User: The site on this FlgN family protein from Peptostreptococcaceae incertae sedis is a hydrophobic stretch of helices bordered by charges. How can a nanobody cover the oily part while accommodating its polar edges?

Target: MDKHITTLMDISEKKHILLLEIYELTKLQESYIKNEDDNSLLDIIQKKQTRIDEINDLDKQFYDLYSKLKKELGVDSLEDIKGDYPKLKKLKNIVSDIMFVLEKISILEKENEKKLKIEMDKIKTQMKSINTTIKANKGYNTKYNYVQGIFVDNKK

Starting nanobody: QVQLVESGGGLVQAGGTLKLSCAASGSISSFYFMAWYRQAPGKQRELVASIYSGGLTLYADSVKGRFTISKDNAENTLYLRMNSLKPEDTAVYYCKALRIRNYQFYDYWGQGTQVTVSS

Model: It needs side chains matched in shape as well as chemistry. Every structure and binding effect described here is computed rather than measured. Numbering runs sequentially along each chain, without an antibody scheme. Replacements are always in the binder, and each design is compared with the best so far, the reference.

User: What happens with leucine 58 to phenylalanine, phenylalanine 105 to glycine and aspartate 107 to glutamate?

Model: The modelled interaction gets much weaker, with no reliable pose. In the reference, CDR3's Phe105 lies among target Leu19, Ile22, Ile52 and Leu102, Asp107 pairs with target Lys110, and CDR2's Leu58 meets target Lys92 and Val95. Losing the ring plausibly empties a hydrophobic patch, though no replacement is isolated.

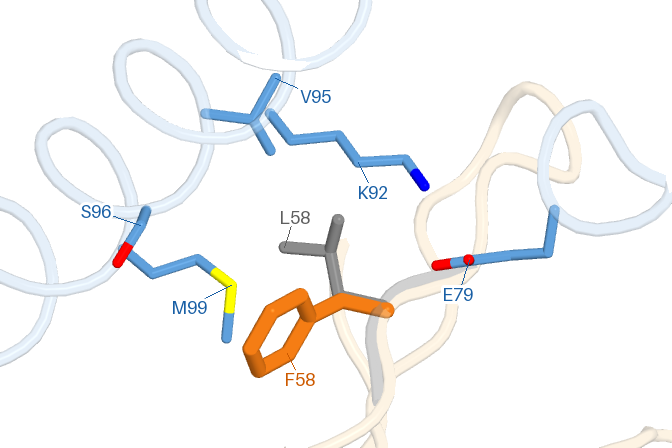
Leucine 58 to phenylalanine on the reference pose near target Lys92 and Val95, with the old side chain gray, the new orange and target residues blue. In every panel, a dashed line is a polar contact in that particular model; the text goes by what most predictions agree on, which may be fewer bonds.

User: And glycine 54 to serine, leucine 58 to valine and leucine 98 to isoleucine?

Model: Predicted binding is far weaker, and placement becomes uncertain. Leu58 normally rests on target Val95, and Leu98 on target Leu102. Branching nearer the backbone may spoil those fits, or serine may crowd the CDR2 turn.

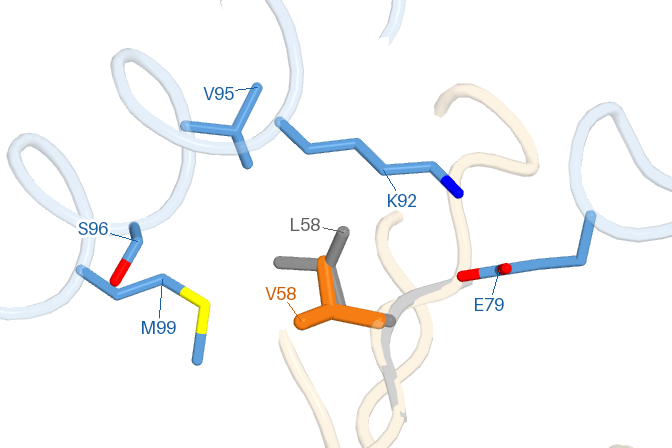
Leucine 58 to valine, overlaid near target Lys92 and Val95.

User: What about isoleucine 100 to phenylalanine alone?

Model: It greatly weakens the modelled interaction, leaving no dependable pose. CDR3's Ile100 shares target Ile52 with the binder's Phe105, so a second ring may compete for space.

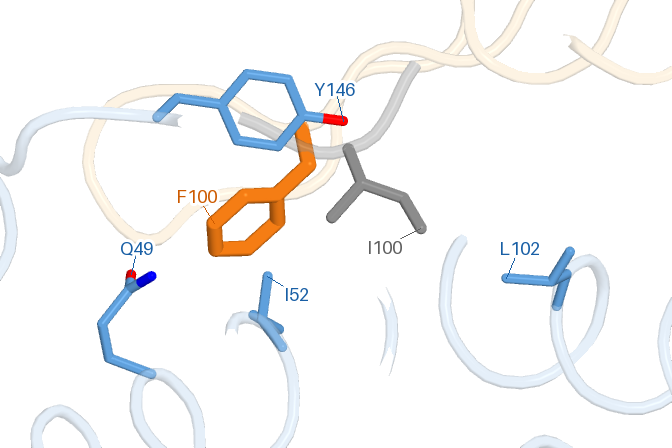
Isoleucine 100 to phenylalanine beside target Ile52 and Leu102.

User: Phenylalanine 33 to tyrosine?

Model: The modelled interaction gets stronger, and this becomes the reference. Either ring at this CDR1 position covers target Met99 and Leu102, while the neighbouring Tyr32 loses contact with target Ile55. The hydroxyl shows no new hydrogen bond, so the contacts leave the gain unexplained.

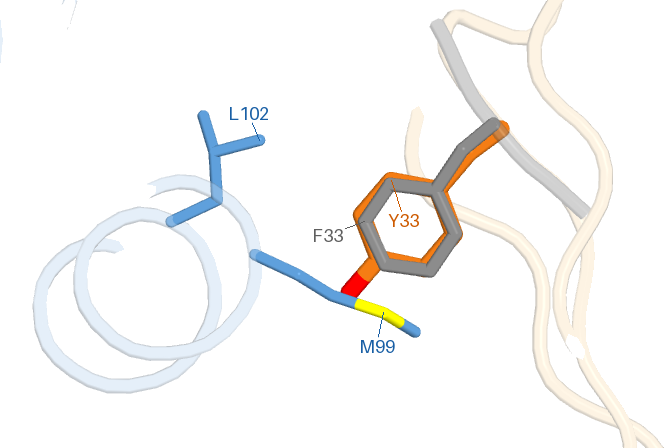
Phenylalanine 33 to tyrosine beside target Met99 and Leu102.

User: With Tyr33 in place, what does isoleucine 100 to phenylalanine do?

Model: Again the predicted interaction is much weaker. No trustworthy pose replaces the one with Ile100 against target Ile52. The binder still carries Phe105, so crowding remains plausible.

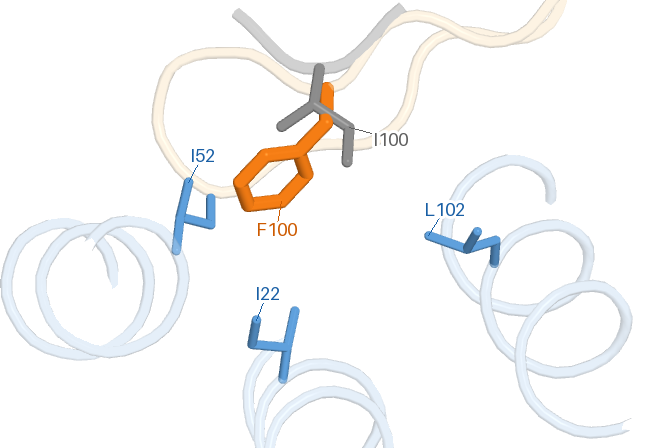
Isoleucine 100 to phenylalanine, overlaid near target Ile22 and Ile52.

User: How about glycine 54 to valine, leucine 56 to tryptophan and asparagine 102 to glutamate?

Model: Modelled binding weakens sharply, without a settled pose. In the reference, CDR2's Leu56 nestles against target Phe62, Tyr66 and Val95, while Gly54 grazes target Tyr63 and Asn102 grazes target Gln49. The added CDR2 bulk may not fit.

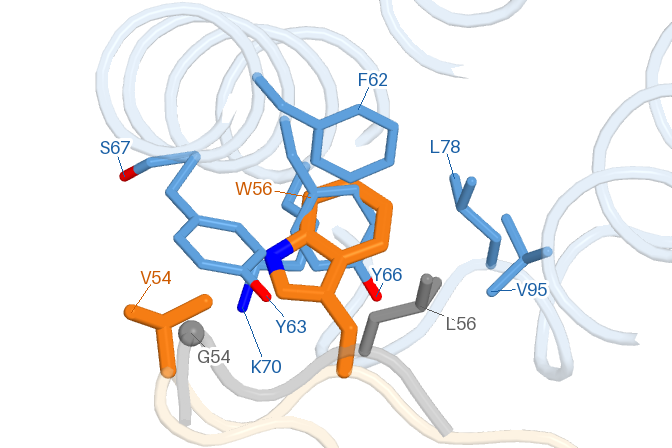
Leucine 56 to tryptophan and glycine 54 to valine, overlaid near target Phe62, Tyr63 and Tyr66.

User: Tyrosine 33 to serine, leucine 56 to arginine and tyrosine 103 to phenylalanine?

Model: The computed interaction is far weaker and its geometry unreliable. Serine removes the ring covering target Met99, and arginine brings charge to a hydrophobic patch. Either seems costlier than losing the hydroxyl of Tyr103, which leans on target Ile45 and bonds to target Gln49 through the backbone.

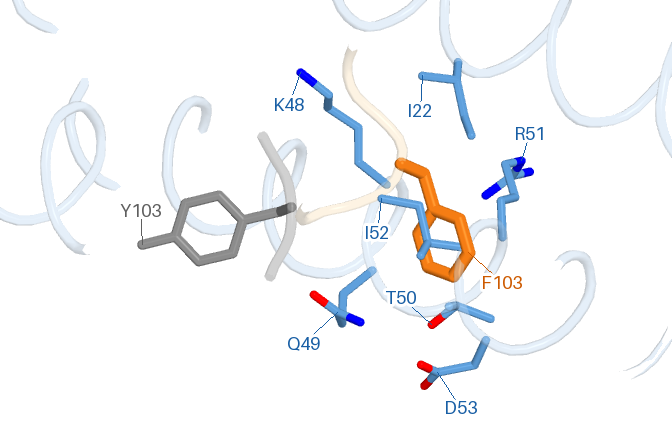
Tyrosine 103 to phenylalanine, overlaid near target Lys48 and Gln49.

User: What does phenylalanine 105 to leucine do by itself?

Model: It makes the modelled interaction much weaker, with no convincing placement. Leucine is hydrophobic too, but probably cannot span the ring's footprint, from target Leu19 and Ile22 across to Ser106.

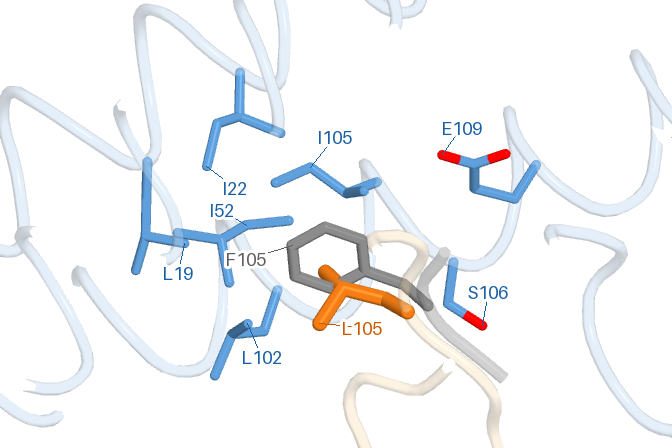
Phenylalanine 105 to leucine among target Leu19, Ile22, Leu102 and Ile105.

User: Tyrosine 32 to tryptophan, glycine 55 to leucine and isoleucine 100 to phenylalanine?

Model: Predicted binding falls steeply, and the pose is uncertain. Tryptophan lacks the hydroxyl of Tyr32, which hydrogen-bonds to target Lys15 and Asp59. Leucine adds bulk near target Tyr66, and the binder again has potentially competing rings at 100 and 105.

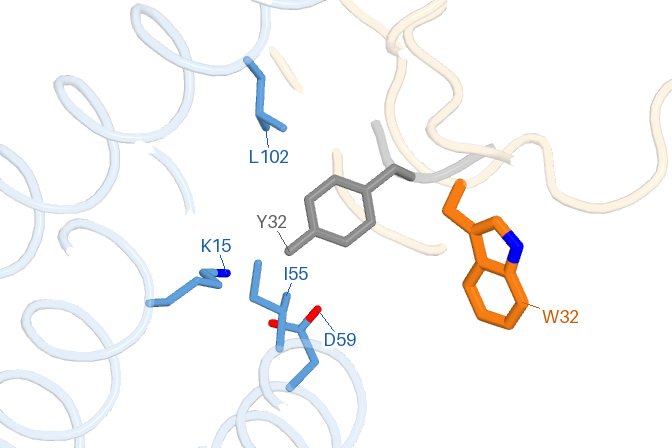
Tyrosine 32 to tryptophan, overlaid near target Lys15 and Asp59.

User: And tyrosine 32 to leucine, isoleucine 100 to phenylalanine and phenylalanine 105 to leucine?

Model: The modelled interaction strengthens, and all three enter the reference. Leu105 keeps target Leu102, Ile105, Ser106 and a backbone hydrogen bond to Glu109, while Phe100 covers target Leu19 and Ile52, which position 105 gives up. Each is harmful alone, suggesting compensation: one ring suits this patch, from either position. Leu32 loses tyrosine's hydrogen bonds but still meets target Leu102, and its contribution cannot be separated.

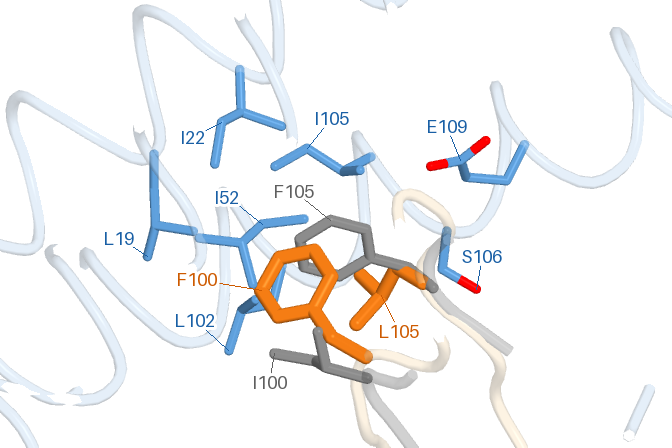
Phenylalanine 105 to leucine and isoleucine 100 to phenylalanine among target Leu19, Ile52 and Leu102.

User: Asparagine 102 to arginine, tyrosine 103 to arginine and tyrosine 106 to asparagine?

Model: This design is predicted to bind far more weakly, in no clear orientation. In the reference, Asn102 hydrogen-bonds to target Asp153, Tyr103 touches target Ile45, and Tyr106 meets target Lys156. Trading two rings away and adding positive charge near target Lys48 may both hurt.

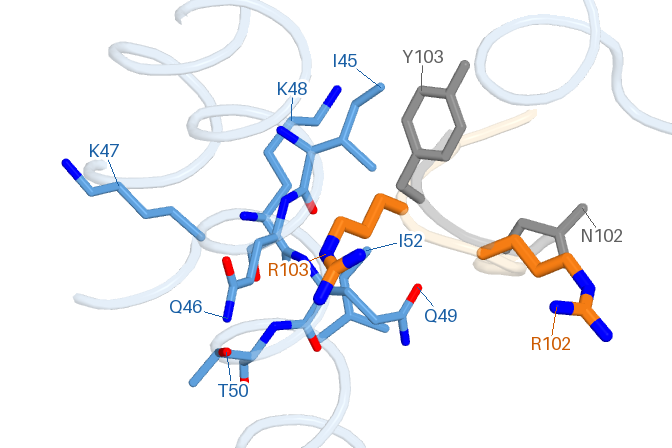
Tyrosine 103 and asparagine 102 to arginine, overlaid near target Ile45, Lys48 and Gln49.

User: What about leucine 32 to glycine, serine 53 to glycine and leucine 56 to arginine?

Model: A much weaker modelled interaction results, with no credible pose. The glycines remove side chains touching target Leu102 and Phe62 and may loosen the loops. Arginine again lands on a largely nonpolar patch, near target Lys92.

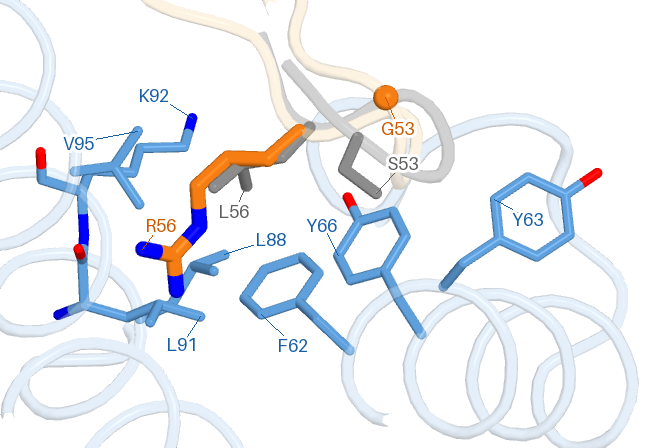
Leucine 56 to arginine and serine 53 to glycine, overlaid near target Phe62, Tyr66 and Lys92.

User: Tyrosine 52 to isoleucine, leucine 98 to asparagine and tyrosine 103 to tryptophan?

Model: Predicted binding gets stronger, making this the reference. The binder's Ile52 keeps target Phe62 and Val95 but drops a hydrogen bond to Lys15. Trp103 retains target Ile45 and the backbone bond to Lys48, while Asn98 only brushes target Leu102. Elsewhere, Leu56 regains target Phe62 and Phe100 reaches target Ile22, so better packing may outweigh the lost hydrogen bonds. No single replacement can take the credit.

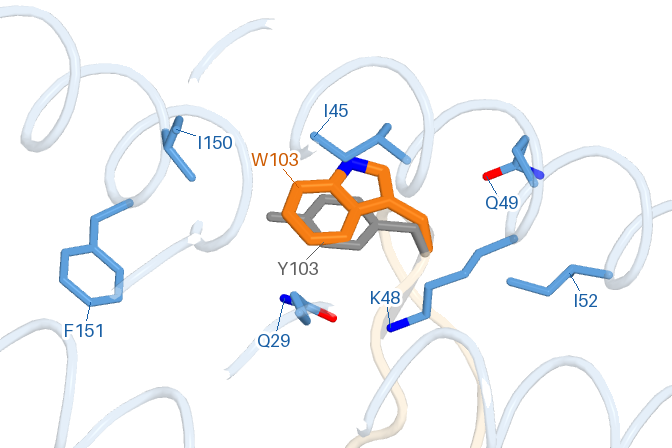
Tyrosine 103 to tryptophan near target Ile45, Lys48 and Ile150.

User: How does leucine 56 to asparagine fare with asparagine 102 to glycine and tyrosine 106 to tryptophan?

Model: The modelled interaction becomes much weaker. Asn56 keeps target Phe62 and Val95 but loses Tyr66, Leu91 and Lys92. Gly102 remains peripheral, and Trp106 gains target Asp153 and Asn154. Those edge contacts apparently cannot offset a polar amide in the hydrophobic patch.

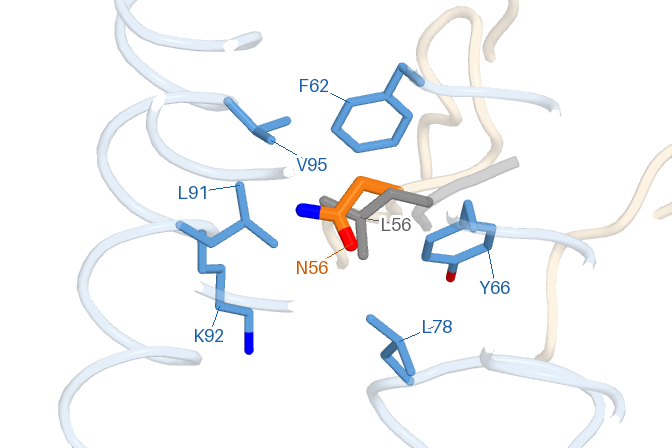
Leucine 56 to asparagine among target Phe62, Tyr66, Leu91 and Val95.

User: Tyrosine 33 to tryptophan, tryptophan 103 to arginine and tyrosine 106 to asparagine?

Model: Computed binding weakens greatly. Trp33 holds target Met99 but loses Leu102, and Arg103 touches target Ile45 and Gln49 without the backbone bond to Lys48. Position 106 has no lasting contact either way. These losses probably outweigh a restored salt bridge between Asp107 and target Lys110.

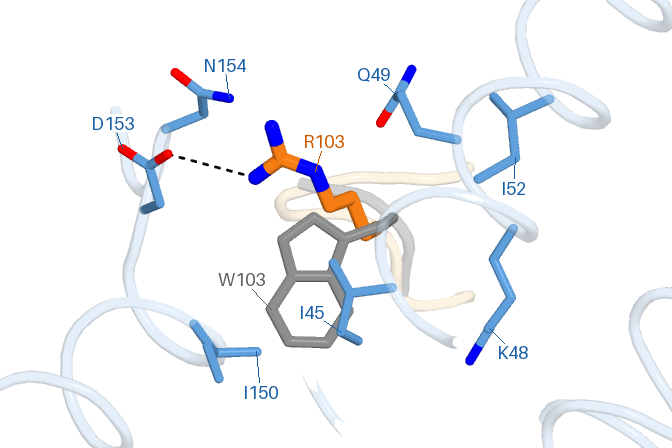
Tryptophan 103 to arginine near target Ile45, Lys48 and Gln49.

User: And serine 50 to isoleucine, serine 53 to histidine and phenylalanine 100 to tryptophan?

Model: The modelled interaction is essentially unchanged, so the reference stays. Ile50 still meets target Met99, His53 trades a hydrogen bond with target Asp59 for contact with Tyr63, and Trp100 covers the same target residues as phenylalanine. The extra bulk seems tolerated, although opposing effects could cancel.

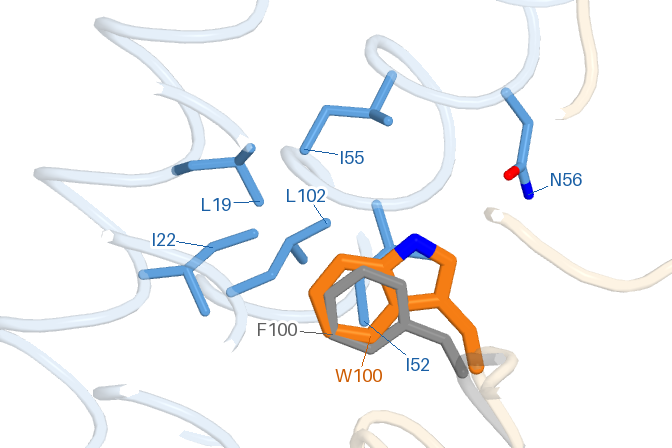
Phenylalanine 100 to tryptophan beside target Leu19, Ile22 and Ile52.

User: Which design is best overall, and what does this target want?

Model: The best carries Leu32, Tyr33, Ile52, Asn98, Phe100, Trp103 and Leu105. Its interface is confidently modelled, and its predicted interaction is far stronger than the starting nanobody's.

Final nanobody: QVQLVESGGGLVQAGGTLKLSCAASGSISSFLYMAWYRQAPGKQRELVASIISGGLTLYADSVKGRFTISKDNAENTLYLRMNSLKPEDTAVYYCKANRFRNWQLYDYWGQGTQVTVSS

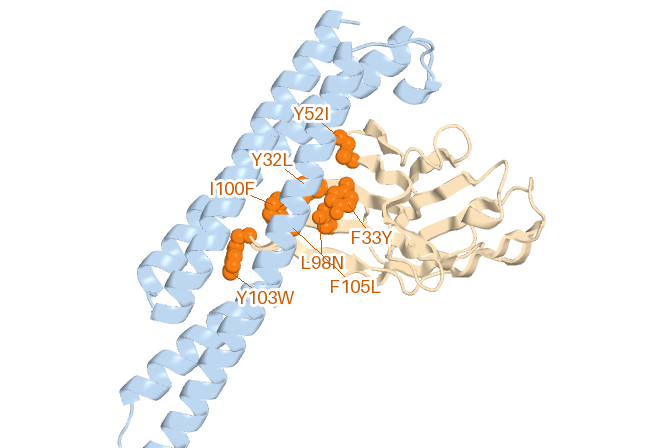
The final complex, with the target pale blue, the binder pale orange and side chains differing from the start as orange spheres.

The predictions favor fitted hydrophobic side chains. In CDR3, that means one ring between positions 100 and 105, facing target Leu19, Ile22 and Ile52, with an aliphatic partner at the other position. They also favor an aromatic residue at 103 against target Ile45, tyrosine at 33 over target Met99 and Leu102, and aliphatic residues at 52, 56 and 58 around target Val95. Polar contacts line the edges: binder Ser53, Lys96 and Gln104 pair with target Asp59, Glu103 and Glu109, respectively.

They disfavor rings at both 100 and 105, or at neither. Designs with arginine at 103, or with charged, polar or very bulky residues at 56, also fare poorly, though that evidence comes only from combined replacements.